# Designing a nanobody against a DUF4326 domain-containing protein

Target, from a Nitrospinota bacterium: MDTTVVNLNDYLEEQGSGFLVRIDRMTKWGNPFRIGQDGDRDAVIEKYRRWLWKKIRNEEVDLYQLADLQGCDLGCHCHPLPCHGDVLARAAEWAARYLDGMPKEVGRGELGYALPEFNHPLA

Starting nanobody, numbered sequentially: EVQLVESGGGLVQPGGSLRLSCAASGGTSSFLIVGWFRQAPGKEREFVAAIFEFSGSTAYADSVKGRFTISADNSKNTAYLQMNSLKPEDTAVYYCAKKSRGSGIDWGQGTLVTVSS

Folding the sequences together gives this model.
């Protein structure tokens, strides 16, 4: 994958080494589910995956803006622990491939229904 | 594989304007992100501006918002940075950067911008 998750606490703003996009709760890409309140880490990541996918299916996500994230450094506060950024990175790669016209391998259909990578738990 | 050629740098007085160009050749034309970075003497390279291929959205460093404008002409494989109201602190070597799918960032050689009276 071209898209990486980085920890904002370790990211030096003075180092111009990549294109940073923030994905914390101050942005629309943040995970609304909280560890503890909404489950453990794995549970909140799975809830985020389902929630994001529902928004994509309902056209509540600008698919072009999602595709823009491919190739960026996605800044969060959780890395290197698993987080919603791992889900978002895979969704961005899927969106870019979809817009490039690559749904052929997984069929053409409604967004996300036919793409196995998006329908699997993201590691 | 991709060659980036920057142009448009030079000496300009405070308050002046310059337009930088970044022409790409070689490789594929499928860019994800095109942007500009700059490095002043004795400082780390810093982000200036970017334009995202899929949405056409732009992003700017706070220090240049309202003064600099990034644009792209995909038919010419060229990106531009319009720099207005230039200040001495804008003095730096400006680097074009392009991110393509499946590769790292390609960097240009840099073009020097000097803002001095």
């Amino acid at each position: 994958m071209d898209t990486t998750v980085v920890n904002l606490n370790d990211y030096l703003e003075e180092q111009g080494s990549g294109f940073l996009v923030r994905i914390d709760r101050m942005t629309k890409w943040g995970n609304p589910f909280r560890i503890g309140q909404d489950g453990d880490r794995d549970a909140v990541i799975e809830k985020y995956r389902r929630w994001l996918w529902k928004k994509i299916r309902n056209e509540e996500v600008d698919l072009y803006q999602l595709a823009d994230l491919q190739g960026c450094d996605l800044g969060c506060h959780c890395h290197p622990l698993p987080c919603h950024g791992d889900v978002l990175a895979r969704a961005a790669e899927w969106a870019a491939r979809y817009l490039d016209g690559m749904p052929k391998e997984v069929g053409r259909g409604e967004l996300g229904y036919a793409l196995p990578e998006f329908n699997h738990p993201l590691a | 594989e991709v060659q980036l050629v920057e142009s448009g740098g030079g000496l300009v007085q405070p308050g002046g304007s310059l337009r930088l160009s970044c022409a790409a050749s070689g490789g594929t034309s499928s860019f994800l992100i095109v942007g500009w970075f700059r490095q002043a003497p004795g400082k780390e390279r810093e982000f200036v501006a970017a334009i995202f291929e899929f949405s056409g959205s732009t992003a700017y460093a706070d220090s240049v918002k309202g003064r600099f404008t990034i644009s792209a002409d995909n038919s010419k494989n060229t990106a531009y940075l319009q720099m207005n109201s230039l200040k001495p602190e804008d003095t730096a070597v400006y680097y074009c950067a392009k991110k393509s799918r499946g590769s790292g960032i390609d960097w240009g050689q840099g073009t020097l911008v000097t803002v001095s009276s």

Every structure and binding effect described here comes from computation, not experiment.

## The loop around target F19

Q: What do the binder substitutions I33V in CDR1 and I105T in CDR3 do?

A: The modelled interface improves, and this becomes the working design. V33 keeps isoleucine's contact with target F19. Position 105 trades nonpolar contact with target G18 and F19 for a hydrogen bond to the S17 backbone, while framework R45 gains a salt bridge to target E13. Either substitution could be responsible.

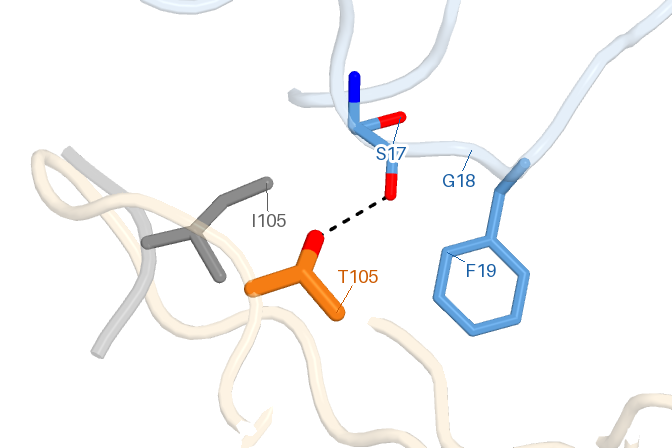
I105T beside target S17, G18 and F19, with the old side chain gray, the new one orange and target residues blue. Here and below, any dashes link polar atoms that lie close in one sampled model; the text goes by what most predictions agree on, which may be fewer bonds.

## CDR2 and CDR3 along the target surface

Q: How does the working design take S55W in CDR2 with T105M?

A: It ranks far worse, and no reliable complex emerges. S55 had hydrogen-bonded to target D68, and T105 to the S17 backbone. Both replacements are larger and lack a hydroxyl, so crowding or lost bonds may be the cause.

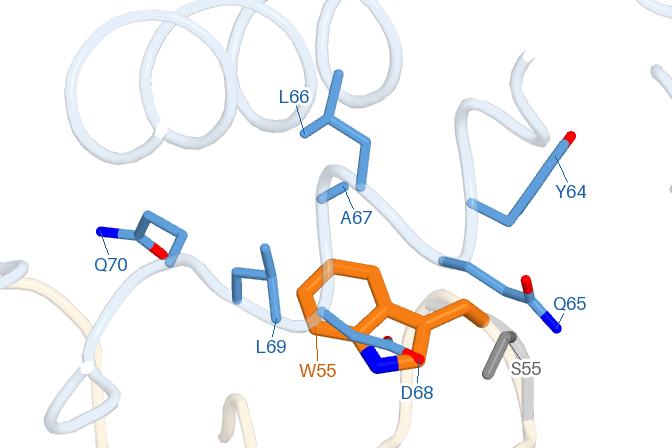
S55W, laid onto the earlier pose, near target Y64, Q65 and D68.

Q: What about S100G and S103G, both in CDR3?

A: Predicted affinity decreases sharply. Both serines only graze target D2. G103 adds a backbone hydrogen bond to it, but the salt bridges from binder K99 to D2 and binder R45 to target E13 disappear. The glycines may leave the loop too flexible.

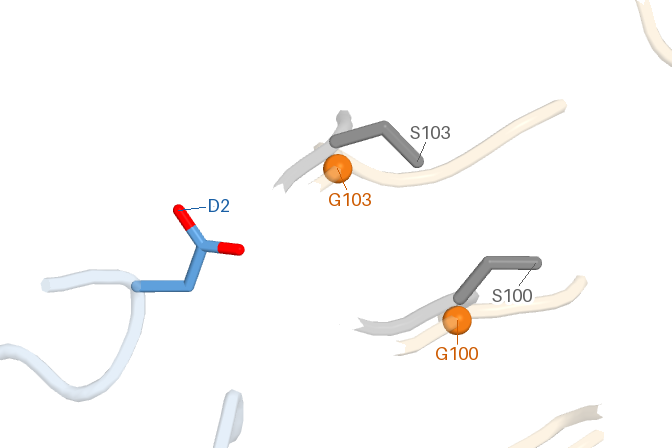
S100G and S103G near target D2.

Q: How do S57I in CDR2 and T105Y fare?

A: The design ranks far worse, with no dependable binding mode. S57 had only skimmed target Q65 and D68, while T105 bonded to the target's S17 backbone. Added bulk at either site could disturb the fit.

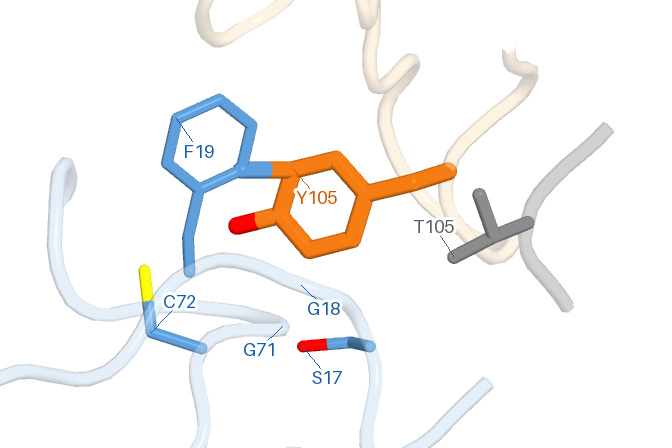
T105Y beside target S17, G18, F19 and G71.

Q: What follows from F54Y in CDR2 with G104P in CDR3?

A: Predicted affinity increases, and both substitutions enter the working design. Y54 still lies against target Y64, A67, A96 and L99, and its hydroxyl adds a hydrogen bond to D100. Position 104 makes no lasting target contact before or after, though proline may stiffen the loop. Their contributions cannot be separated.

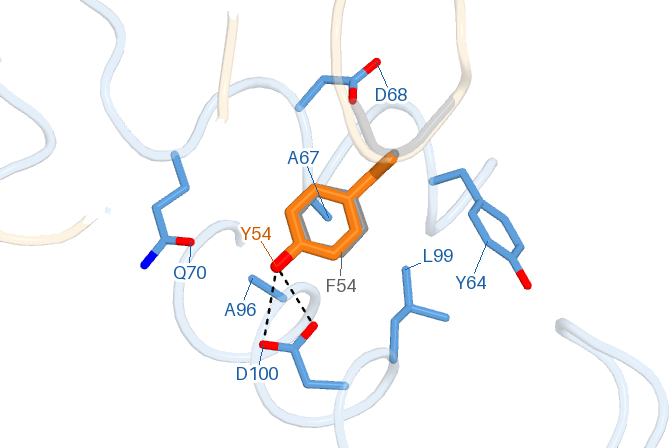
F54Y among target Y64, A67, A96, L99 and D100.

## The helical pocket and its surroundings

Q: What happens with L32W in CDR1 and Y54R?

A: The modelled interface deteriorates badly. Where L32 touched target Q70, tryptophan spreads onto A67, D68 and A96 as well. R54 forms a salt bridge with target D100 but gives up A67, A96 and the backbone bond to D68. The new contacts apparently cannot replace a ring seated in this pocket.

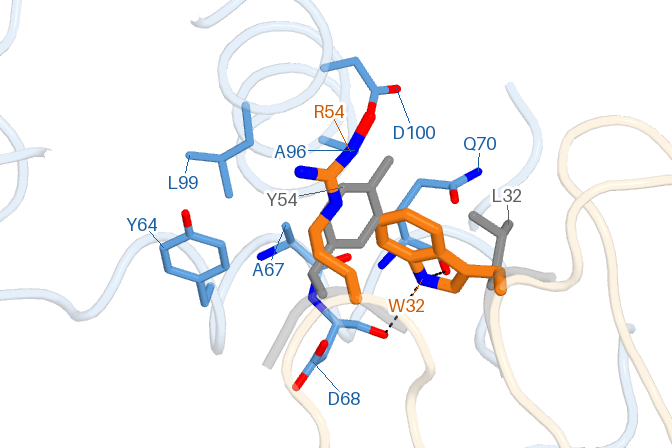
L32W and Y54R near target A67, D68, Q70 and D100.

Q: And Y54S together with K99I in CDR3?

A: This design ranks far worse and cannot be placed reliably on the target. Serine is too small to fill tyrosine's pocket, and isoleucine cannot reproduce K99's salt bridge to target D2. Either loss might suffice.

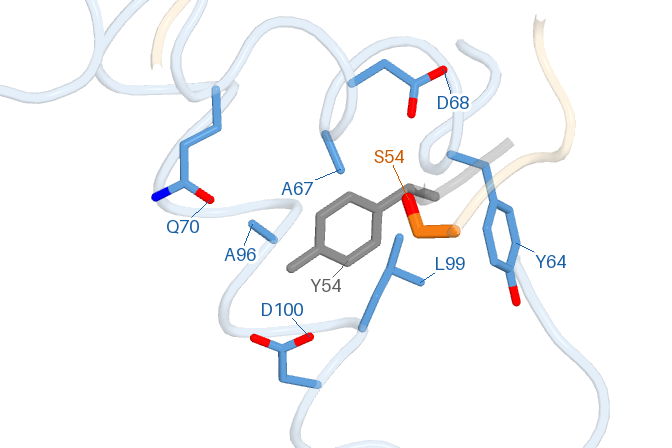
Y54S, laid onto the earlier pose, near target Y64, A67, L99 and D100.

Q: What comes of V33A with E53G in CDR2?

A: The ranking is essentially unchanged, so the working design stays. Alanine still reaches target F19, and position 53 only brushes target D68 either way. Both smaller residues seem tolerated, unless their effects cancel.

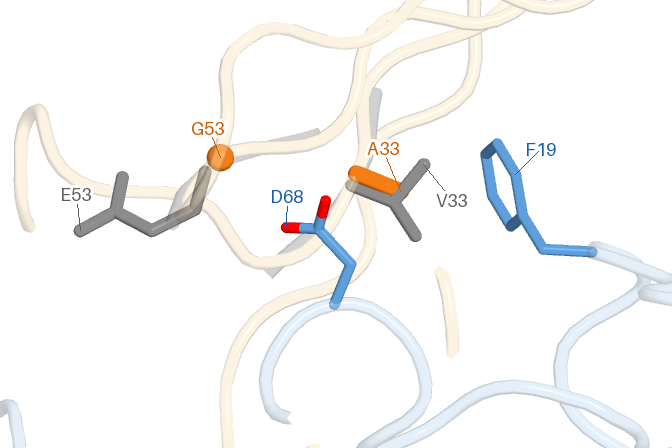
V33A and E53G with target F19 and D68.

Q: How does Y54F combine with R101M in CDR3?

A: Predicted affinity decreases. F54 stays in the pocket but loses the hydrogen bond to target D100. Methionine gives up arginine's salt bridge to D100 and hydrogen bond to target Q70. This edge of the pocket appears to prefer polar partners.

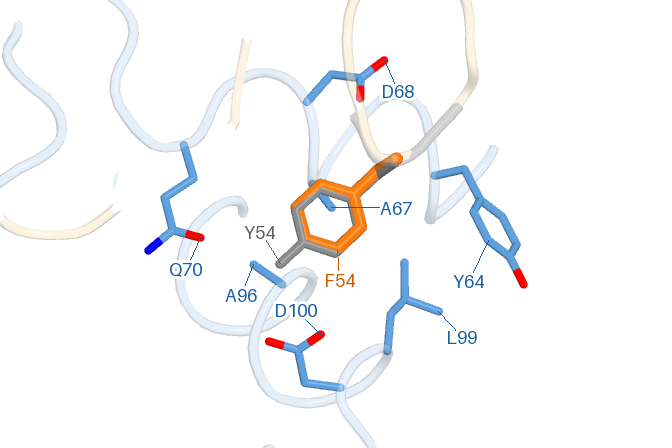
Y54F among target Y64, A67, D68 and D100.

Q: What if E53G is paired with V34M in CDR1?

A: The design ranks better and becomes the working design. The contacts do not explain why: position 34 remains marginal to target F19, and position 53 to target D68. Methionine might settle the nanobody's core, or glycine relieve repulsion from D68, although E53G brought no gain alongside V33A.

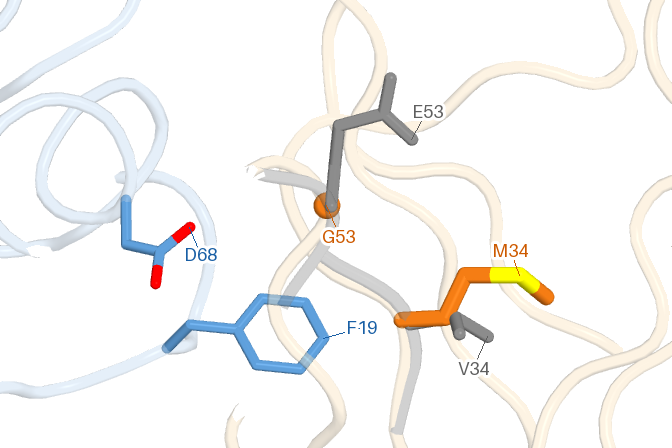
V34M and E53G with target F19 and D68.

## Aromatic contacts on both sides of the site

Q: What is the effect of V33W with A97D at the base of CDR3?

A: Predicted affinity decreases steeply. W33 keeps valine's contact with target F19 and adds a hydrogen bond to the G71 backbone, but D97 loses alanine's contact with F19. That ring now meets binder F47, F52 and A59, suggesting that added bulk or a nearby charge shifts it.

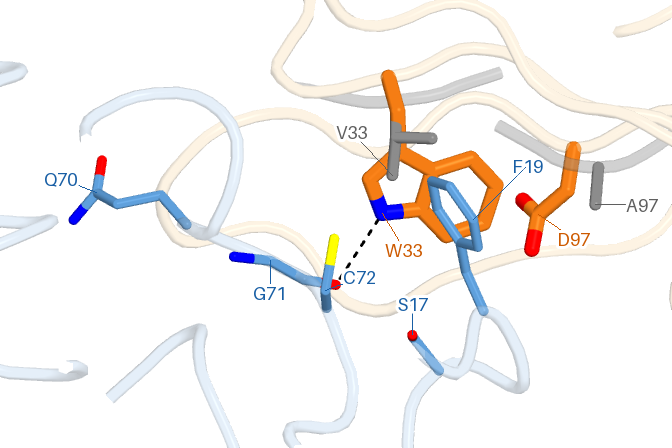
V33W and A97D near target S17, F19 and G71.

Q: Where do Y54R and K99Y leave the design?

A: It ranks far worse, without a credible pose. Arginine again replaces the ring between the target's helices, and tyrosine removes the charge that paired with target D2. Both changes plausibly contribute.

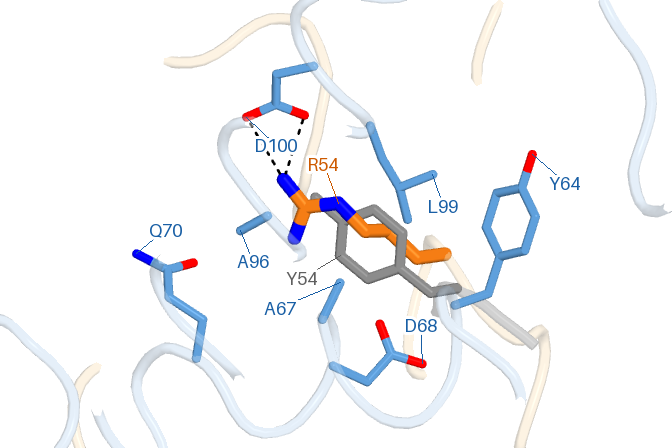
Y54R near target Y64, A67, L99 and D100.

Q: How do F52L and Y54F, both in CDR2, perform?

A: The modelled interface deteriorates markedly. F52 had touched target V21, D68 and C72, whereas leucine reaches only D68. F54 again loses the bond to target D100. The drop is larger than with Y54F and R101M, hinting that the ring at 52 matters.

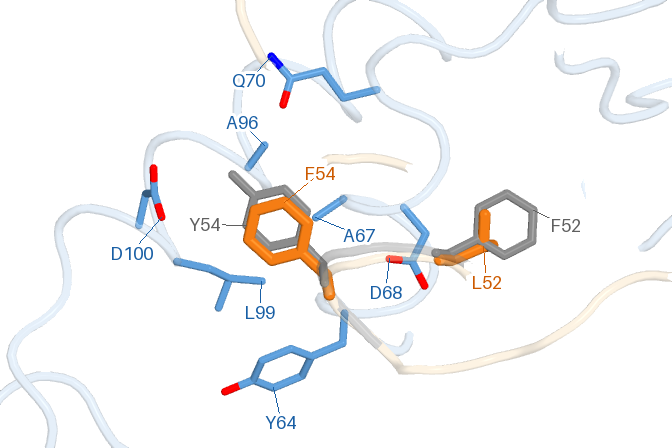
Y54F, from the design also carrying F52L, near target Y64, A67 and D100.

Q: What do A97V and T105Y do together?

A: The design ranks far worse. V97 retains contact with target F19. Y105 exchanges threonine's bond to the target's S17 backbone for backbone bonds to F19 and G71, and covers more surface. However, binder F37 and R45 lose target E13, so the extra bulk may displace this part of the target.

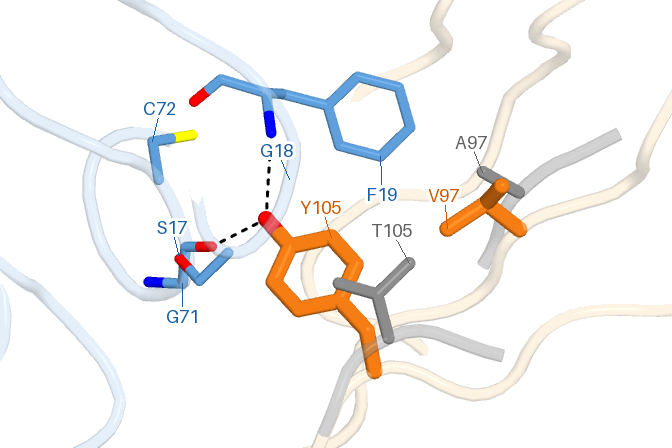
A97V and T105Y near target S17, G18, F19 and G71.

## Around target D2, Q70 and D100

Q: What results from K99N with R101K?

A: Predicted affinity decreases. N99 still touches target F19 and hydrogen-bonds to the G71 backbone, but the salt bridge to D2 is gone. K101 preserves the bridge to target D100 while losing the bond to Q70, which arginine's broader tip probably serves better.

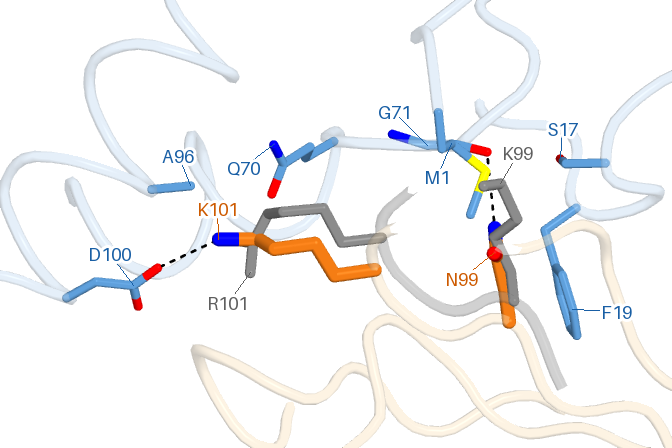
K99N and R101K near target F19, Q70, G71 and D100.

Q: How about L32Y with R101N?

A: The modelled interface deteriorates. Y32 adds a hydrogen bond to target Q70 but loses leucine's contact with D2. Short, neutral N101 reaches neither Q70 nor D100 on the target, a loss the tyrosine apparently does not offset.

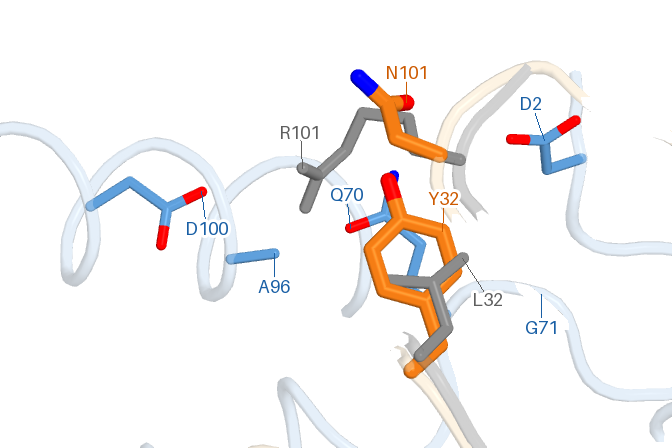
L32Y and R101N near target D2, Q70 and D100.

Q: What happens when Y54H accompanies R101W?

A: The design ranks worse. Histidine stays against target Y64 and A67 and bonds to the A67 backbone, but no longer reaches A96, L99 or D100. W101 makes only glancing contacts in place of arginine's bonds to target Q70 and D100. Leaving D100 without either partner is a likely cost.

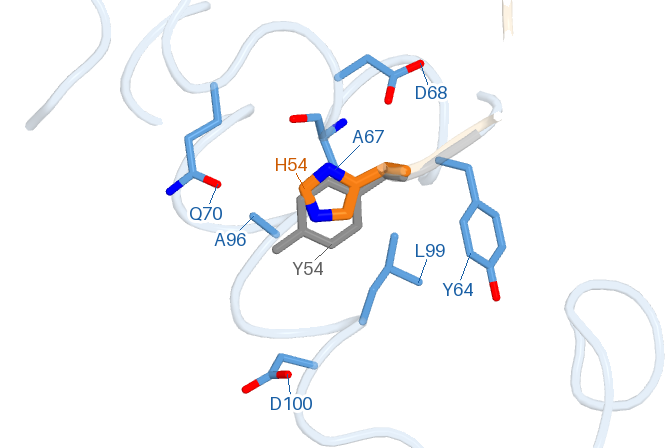
Y54H near target Y64, A67, A96, L99 and D100.

## What the target wants

The best design overall carries I33V, V34M, E53G, F54Y, G104P and I105T. It ranks far better than the start, and its interface is predicted with confidence.

Final nanobody: EVQLVESGGGLVQPGGSLRLSCAASGGTSSFLVMGWFRQAPGKEREFVAAIFGYSGSTAYADSVKGRFTISADNSKNTAYLQMNSLKPEDTAVYYCAKKSRGSPTDWGQGTLVTVSS

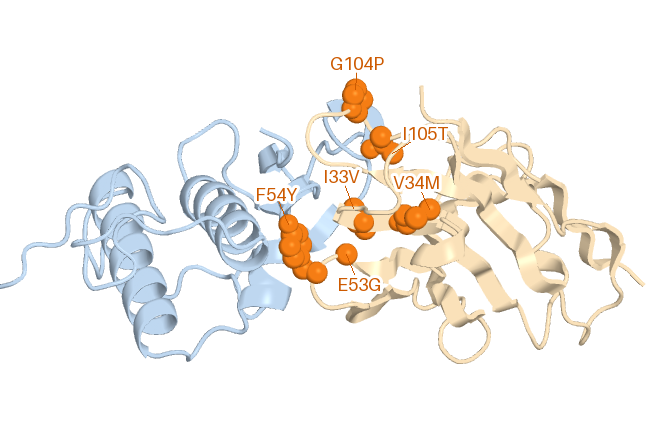
The final complex, with the target pale blue, the binder pale orange and side chains that differ from the start as orange spheres.

Because substitutions came in pairs, preferences at single positions are inferences. In CDR2, the predictions favor tyrosine at 54, filling the pocket formed by target Y64, A67, A96 and L99 while bonding to D100. Beside it, they favor phenylalanine at 52 against target V21 and C72, and a small polar residue at 55 for target D68.

In CDR3, they favor positive charges with the right reach: lysine at 99 for target D2, and arginine at 101 for target Q70 and D100. Target F19 appears best served by compact nonpolar residues at binder positions 33 and 97, alongside framework F37 and A50. A small threonine at 105 suits the target's S17 backbone, and framework R45 pairs with target E13.

The predictions argue against bulky replacements at 32, 33, 55 and 105, charge at 97, glycines at both 100 and 103, and removal of the CDR2 rings or CDR3 charges. New contacts repeatedly fail to help when established ones are lost.